# Nanobody design against the bacterial UPF0434 protein DCG06_15030

Target sequence: MALSQELLDILVCPESKQALVYFADEGFLFCPESRLKYRIEDDIPVMLVDEAERLDESAAKALMATAPQGN

Starting nanobody, numbered sequentially along the chain: QVQLVETGGGLVQTGGSLRLSCKASGRTYSIDVMGWFRQAPGKERDFVAKILWVNGRTTYADSVKGRFTISRDNASNMVYLLMNNLKPEDTAVYYCAALGLEEPSAHHAYYVAYWGQGTQVTVSS

Predicted starting complex, target first:
């Protein structure tokens, strides 16, 4: 199930305060600036830095190469 | 807590312009995003524009790109929406929105969305 569009339109990373990318098929939100990956539980994003996975630079770059095409 | 008050709505002819203002008060230091949504009669509330507080980056809905401009004044905690080349389909109640980070303890922080009461914009043909 997908997040509401209203929420997706306004959420930002709580650490960097910058944009998130929604990987809808995989079911998570990712912040390229902080390299933090936020899981989604029951259509609710878990926006807690302490529970987020931080990817290293190479993993983040690889992930962003697969990012959904928004435009 | 954050309170948002919109002003600047009204009646304008097609092709006209309006500037909406939104004043944030209360715990404004917790605001990370401000933006505008709109709700046309019989429709769901839709995104219009947002501005990130940290770096001023703006994002617009496709339907308003090139016509609307969101801006901010950090000193006054104001956000503006300049609406040019208005069309009848822009008729809606416009809501200011803010995303505030709540930190009730060192272990938990979460976002809360705040909404204004709305201001009516009517574009006549």
């Amino acid at each position: 199930m997908a997040l509401s569009q209203e929420l997706l339109d306004i959420l930002v990373c709580p650490e960097s305060k910058q944009a998130l990318v929604y990987f809808a098929d995989e079911g998570f939100l990712f912040c390229p600036e902080s390299r933090l990956k936020y899981r989604i539980e029951d259509d609710i994003p878990v926006m807690l830095v302490d529970e987020a996975e931080r990817l290293d630079e190479s993993a983040a770059k690889a992930l962003m190469a697969t990012a959904p095409q928004g435009n | 807590q954050v309170q948002l008050v919109e002003t600047g709505g009204g009646l304008v002819q097609t092709g006209g312009s309006l500037r909406l203002s939104c004043k944030a008060s209360g715990r404004t230091y917790s605001i990370d995003v401000m933006g505008w949504f709109r709700q046309a009669p019989g429709k769901e509330r839709d995104f219009v524009a947002k501005i990130l507080w940290v770096n001023g980056r703006t994002t617009y809905a496709d339907s308003v790109k090139g016509r609307f401009t969101i801006s901010r004044d950090n000193a006054s905690n104001m956000v503006y929406l300049l609406m040019n080349n208005l069309k009848p389909e822009d008729t809606a109640v416009y809501y200011c929105a803010a995303l505030g980070l709540e930190e009730p303890s060192a272990h938990h922080a979460y976002y809360v969305a705040y909404w204004g009461q709305g201001t009516q914009v009517t574009v006549s043909s």

All structures and binding effects here are computed rather than measured, and the predictions may be mistaken.

1. Problem: What do D32H, K50H and L99I, one in each of the nanobody's CDR loops, do together? Solution: The variant is predicted to bind far worse, so the starting design remains the reference. It cannot be placed reliably on the target, leaving only the old contacts to read. D32 forms a salt bridge with target K17, K50 hydrogen-bonds to the backbone of target D9, and L99 rests against target I10 and L11. Histidine lacks the negative charge of aspartate and the reach of lysine, while isoleucine branches closer to the backbone than leucine. Any of these differences could matter.

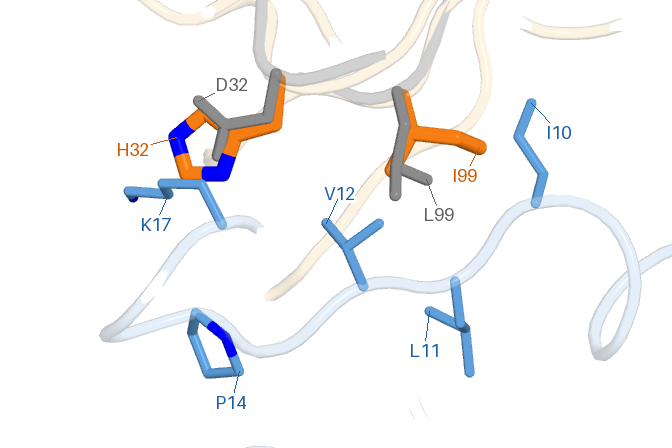
D32H and L99I laid onto the reference pose near target I10, L11 and K17, with old side chains gray, new ones orange and target residues blue. Dashes in these pictures mark polar contacts in a single prediction; the text follows the consensus of the predictions, so the two can differ.

2. Problem: How does the design respond to G100A, H108L and A113I in CDR3? Solution: It ranks better, and all three changes enter the reference. A113 had no stable contact, whereas I113 lies against E6, L7 and I10 in a target helix. Binder F37 and K50 also gain packing on target I10, and binder R45 on target E6. Position 100 stays out of contact, and L108 only grazes target L48. A larger hydrophobic side chain filling space beside the helix is the likeliest explanation, though I113 is not tested alone.

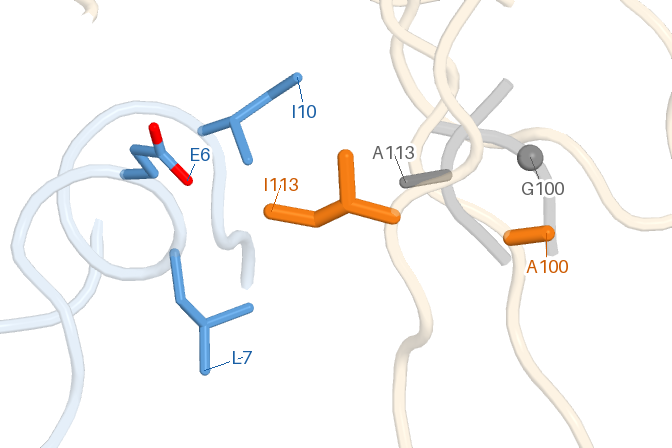
A113I and G100A with target E6, L7 and I10.

3. Problem: What follows from L99K in CDR3? Solution: This change is expected to hurt badly and is dropped. L99 sits against the hydrophobic target pair I10 and L11, and the lysine variant has no dependable bound structure. Burying a charge among such side chains means shedding water with little compensation, which probably explains the loss.

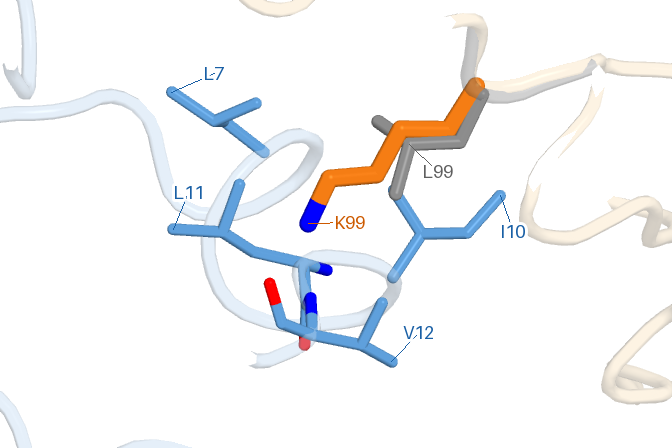
L99K laid onto the reference pose beside target L7, I10, L11 and V12.

4. Problem: What is the effect of Y111M, further along CDR3? Solution: The variant scores far below the reference, which keeps its tyrosine. Y111 spans target L11, V12, P14 and M47, but methionine holds only L11 and M47. Binder D32 also loses its packing against target K17. Hydrophobic character alone seems insufficient here: a slim, flexible chain does not cover the surface that the broad ring does.

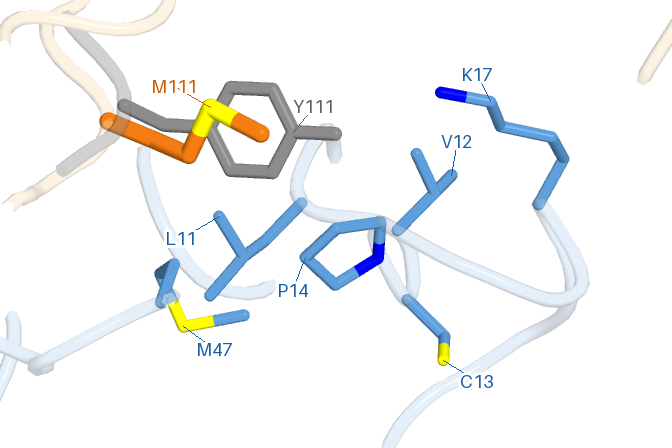
Y111M with target L11, V12, P14, K17 and M47.

5. Problem: How do R57S in CDR2 and A106P and L108Y in CDR3 compare with the reference? Solution: Predicted binding is about the same, and none is adopted. R57 brushes target Q18, a contact that serine gives up. Position 106 skims target L48 as either alanine or proline, and Y108 adds a faint touch on target I44 to the one on L48. These positions appear to lie at the rim, where quite different side chains fit without adding much.

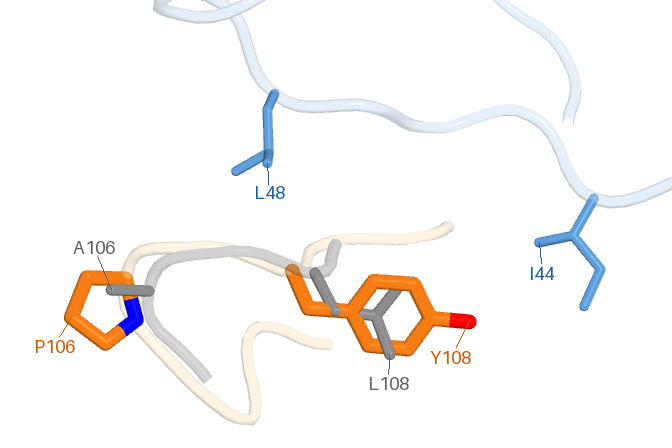
L108Y and A106P with target I44 and L48.

6. Problem: What happens with Y111I and I113V together in CDR3? Solution: The pair ranks far worse and is set aside, with no trustworthy pose to inspect. Isoleucine replaces the ring covering target L11, V12, P14 and M47, while valine shortens the side chain that meets target E6, L7 and I10. Both remain hydrophobic, so lost size and shape are the plausible cause.

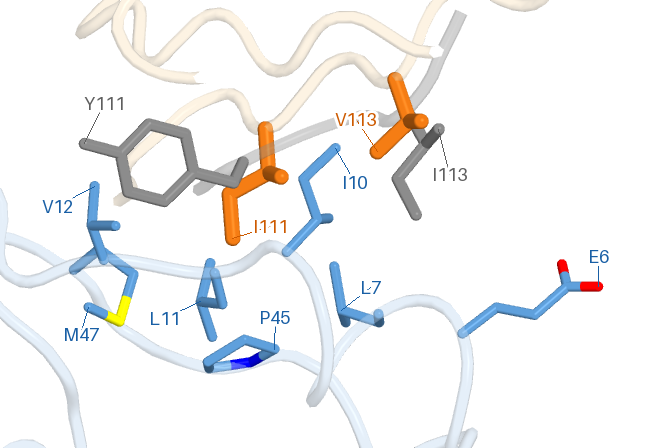
Y111I and I113V with target E6, L7, I10, L11, V12 and M47.

7. Problem: Where do V54R in CDR2 and Y111A in CDR3 leave the design? Solution: It is a much poorer predicted binder, so the reference stands. The new contacts are uncertain. V54 had only a light touch on target K17, and arginine would put a like charge nearby. Alanine removes the whole ring from position 111, which step 4 makes the stronger suspect.

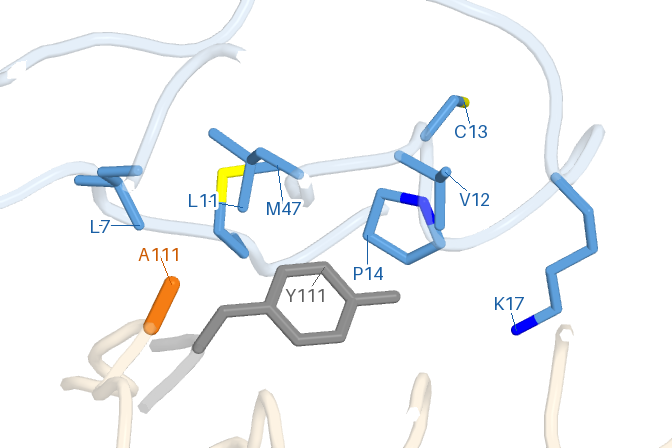
Y111A with target L11, V12, P14 and M47.

8. Problem: What comes of V33L in CDR1 with A109Y in CDR3? Solution: Together they are expected to hurt greatly, and neither is kept. V33 fits against target I10 and V12. A109 touches target M47 and L48, and its backbone hydrogen-bonds to that of M47. Such a bond needs the two chains close together, so a bulky tyrosine might pry them apart, and leucine might likewise crowd position 33. No convincing complex emerges to check either idea.

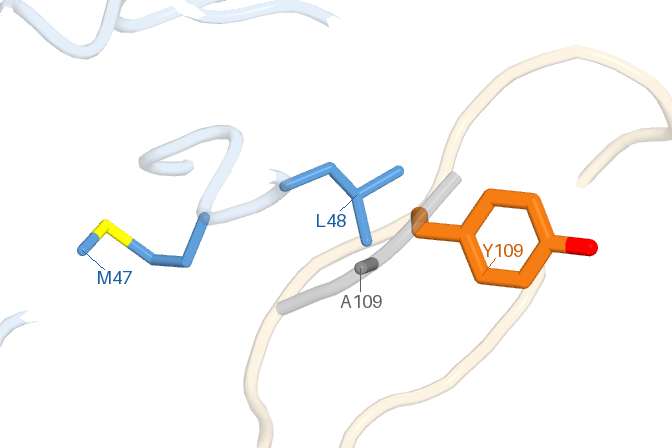
A109Y with target M47 and L48.

9. Problem: How does I113P in CDR3 fare? Solution: It is predicted to bind worse, and isoleucine stays. The packing against target E6, L7 and I10 disappears, leaving proline without a lasting contact. Its ring folds back onto the backbone, so it probably cannot reach the helix and may also constrain the loop. This supports the view that I113 contributes in step 2.

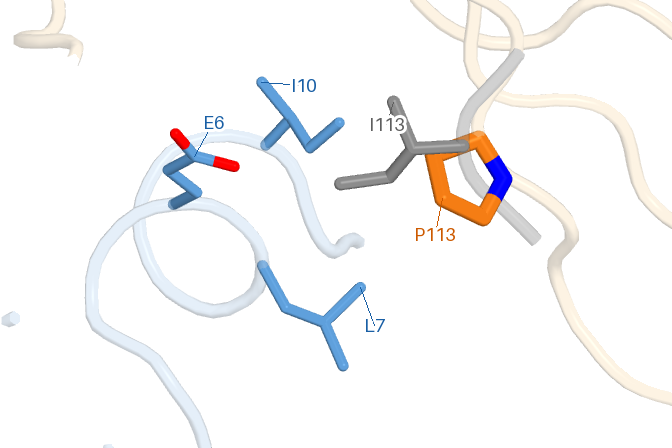
I113P with target E6, L7 and I10.

10. Problem: What do K50P in CDR2 and L108I and Y111F in CDR3 do as a set? Solution: The set scores far below the reference and is discarded, its pose unresolved. Proline cannot supply the side-chain hydrogen bond from K50 to target D9's backbone, and it may disturb the binder's strand. L108 had only marginal contact with target L48. Phenylalanine keeps the ring at 111 without its hydroxyl, but in this company we cannot tell whether the hydroxyl matters.

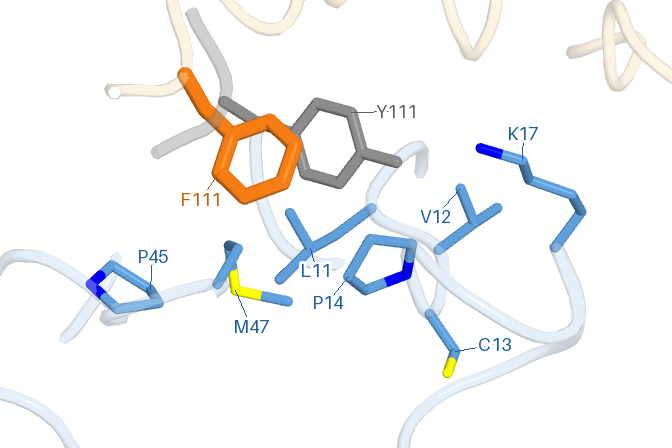
Y111F laid onto the reference pose among target L11, V12, P14 and M47.

11. Problem: How do V33N in CDR1, V54P in CDR2 and L101F in CDR3 affect the design? Solution: The variant ranks far worse, leaving the reference unchanged. Asparagine puts a polar amide where V33 meets target I10 and V12. Proline restricts the backbone near target K17, and phenylalanine adds bulk where L101 just reaches target P14 and M47. With no reliable placement of the variant, the cause remains open.

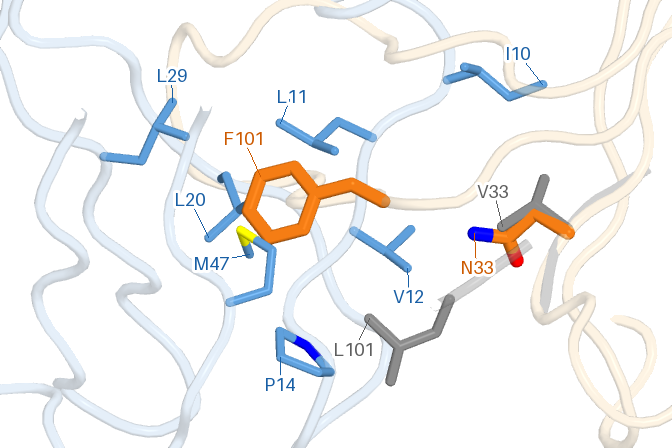
L101F and V33N laid onto the reference pose near target I10, V12, P14 and M47.

12. Problem: What does L99S do in CDR3? Solution: It makes a poorer predicted binder, so leucine is retained. Serine still touches target I10 and even gains a hydrogen bond to its backbone. However, it loses target L11, and binder K50 no longer packs against target I10. The new bond apparently does not repay the lost hydrophobic contact. The penalty is milder than with lysine, consistent with a small neutral group being easier to bury than a charge.

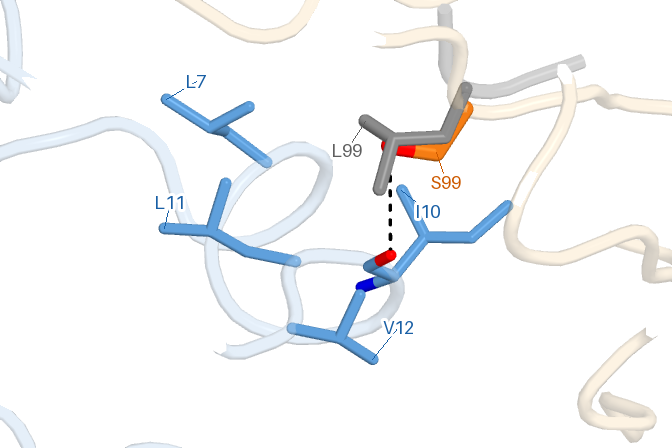
L99S with target L7, I10, L11 and V12.

13. Problem: What is the result of A109V with Y111L in CDR3? Solution: Predicted binding is far worse, and both changes are dropped. Valine adds a branch beside the backbone bond to target M47, and leucine replaces the ring that also covers target L11, V12 and P14. The variant's pose is uncertain, but both changes could disturb the hold on M47.

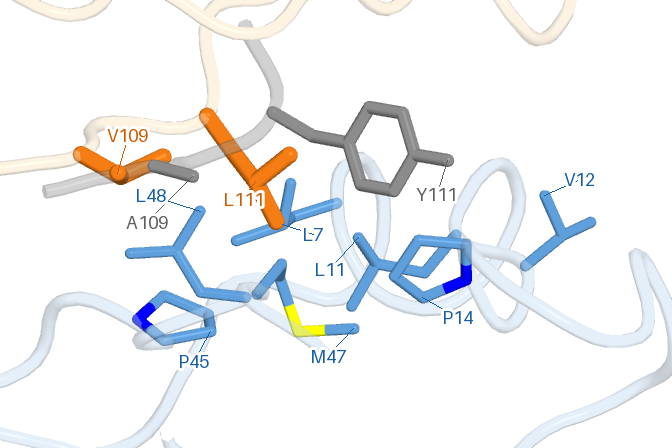
Y111L and A109V with target L11, V12, P14, M47 and L48.

14. Problem: How do N55D in CDR2 and V112T in CDR3 compare with the reference? Solution: The variant scores above it and becomes the new reference. N55 had no consistent contact, while D55 lightly touches target Q18. Position 112 stays off the target as either valine or threonine. In this design binder R57 also hydrogen-bonds to target Q18, so the aspartate may help organize that polar edge. The contacts explain little of the gain, and neither change can take sole credit.

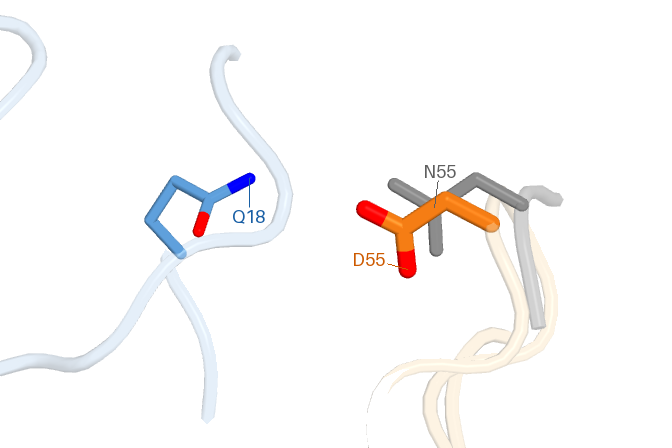
N55D with target Q18.

15. Problem: What follows from R57T in CDR2 with H107I and Y111V in CDR3? Solution: The combination is expected to hurt badly and is not carried forward. T57 loses the hydrogen bond to target Q18, and I107 loses a faint touch on target L48. V111 meets target L7 and L11 but gives up V12, P14 and M47. Binder A109 loses both its packing and its backbone bond with target M47, although binder L108 picks up target V46. The pattern suggests that the tyrosine helps seat the neighboring stretch of CDR3.

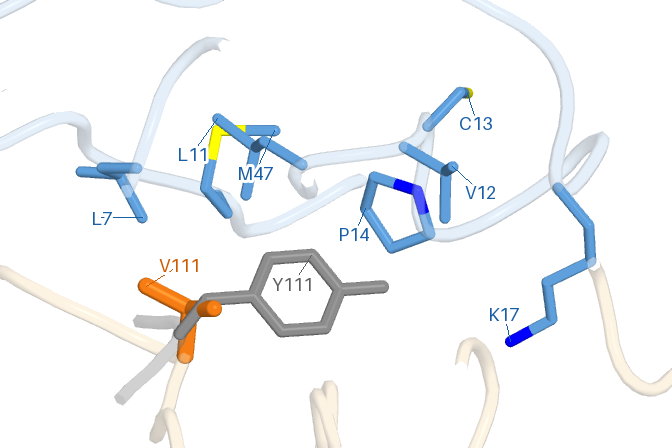
Y111V with target L7, L11, V12, P14 and M47.

16. Problem: What happens with L52P and R57L in CDR2? Solution: The pair ranks worse, and the reference holds. L52 grazes target V12 and K17, R57 hydrogen-bonds to target Q18, and neither replacement keeps a stable contact. Leucine's side chain cannot form that bond, and proline may reshape the loop. Either could account for the decline.

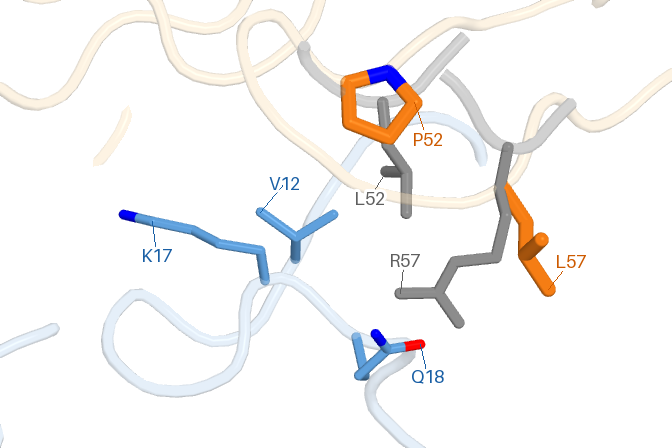
L52P and R57L with target V12, K17 and Q18.

17. Problem: How do V54G in CDR2 and A106V in CDR3 fare? Solution: They leave predicted binding essentially unchanged and are not adopted. Glycine gives up the packing of V54 against target K17, while V106 skims target L48 much as alanine does. Unless the two effects cancel, neither side chain contributes much.

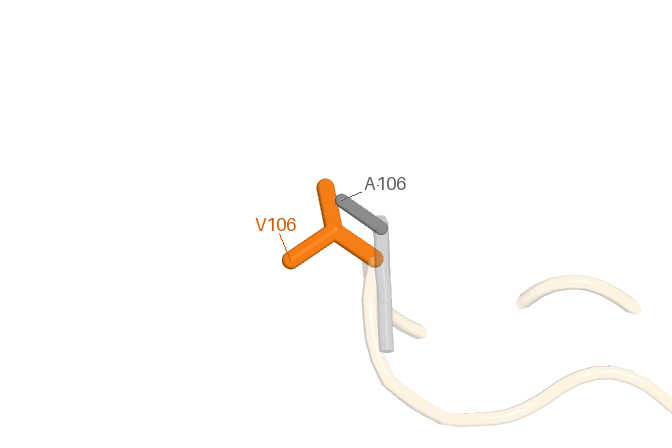
A106V, with no target residue close enough to be drawn.

18. Problem: What is the effect of L52N in CDR2? Solution: It is expected to help, and it joins the reference. Leucine only brushes target V12 and K17, whereas asparagine hydrogen-bonds to the backbone of K17. This is a single change, so the gain belongs to it. Unlike serine in step 12, the polar residue here gives up very little packing, which probably explains why the trade pays.

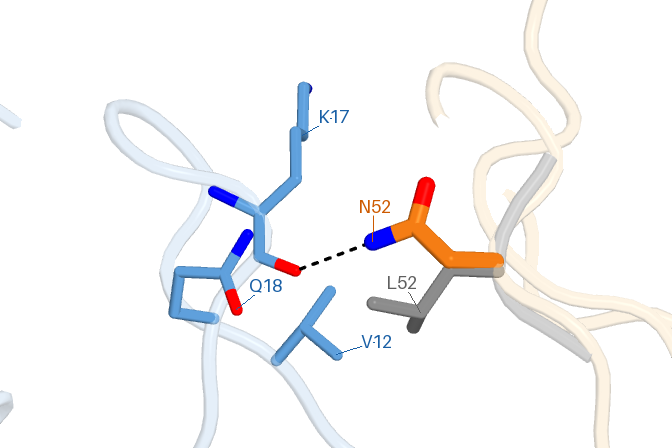
L52N with target V12, K17 and Q18.

19. Problem: What do V33K in CDR1 and Y111R and I113V in CDR3 do together? Solution: The variant is predicted to bind far worse and is set aside, with no credible pose. Lysine brings a charge to the site on target I10 and V12, and arginine brings another to target L11, V12, P14 and M47. Valine shortens the reach toward target L7 and I10. Charges on this hydrophobic surface are a likely problem, as in step 3.

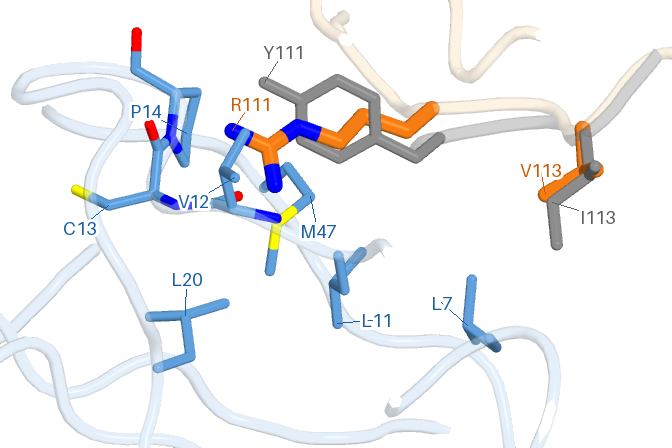
Y111R and I113V laid onto the reference pose near target L7, L11, V12, P14 and M47.

The best design is the reference from step 18, carrying L52N, N55D, G100A, H108L, V112T and A113I. It ranks far better than the starting nanobody, and its interface is predicted with confidence.

Its sequence is: QVQLVETGGGLVQTGGSLRLSCKASGRTYSIDVMGWFRQAPGKERDFVAKINWVDGRTTYADSVKGRFTISRDNASNMVYLLMNNLKPEDTAVYYCAALALEEPSAHLAYYTIYWGQGTQVTVSS

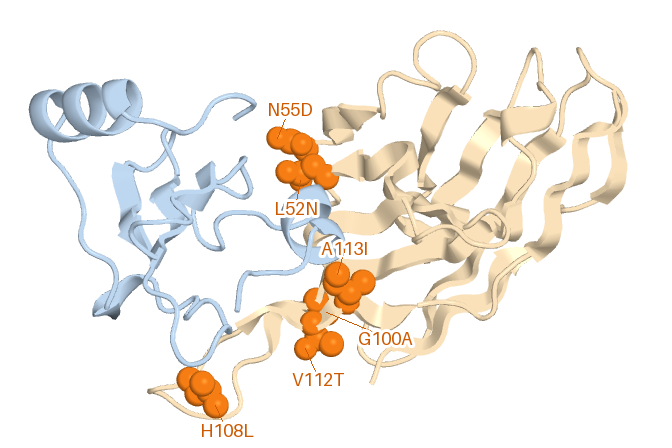
The final complex, with the target pale blue, the binder pale orange and side chains that differ from the start as orange spheres.

For this target, the predictions favor close hydrophobic coverage of L7, I10, L11, V12, P14 and M47. Single changes support tyrosine at binder position 111, leucine at 99 and isoleucine at 113. Valine at 33 and alanine at 109, with its backbone bond to target M47, also look worth keeping, though they are only ever changed alongside other residues. The binder's framework adds F37, F47 and W115 along the target helix that carries E6 and D9.

Around that core, the predictions favor well-placed polar partners. Binder D32 and R45 form salt bridges with target K17 and E6, binder K50 and N52 bond to the backbone at target D9 and K17, and binder D55 and R57 bond to target Q18. Binder positions 54, 106 and 108 appear more tolerant. The changes to avoid are those that put charge into the hydrophobic core, remove the ring at 111 or trade substantial packing for a lone hydrogen bond, and probably those that add bulk at 109.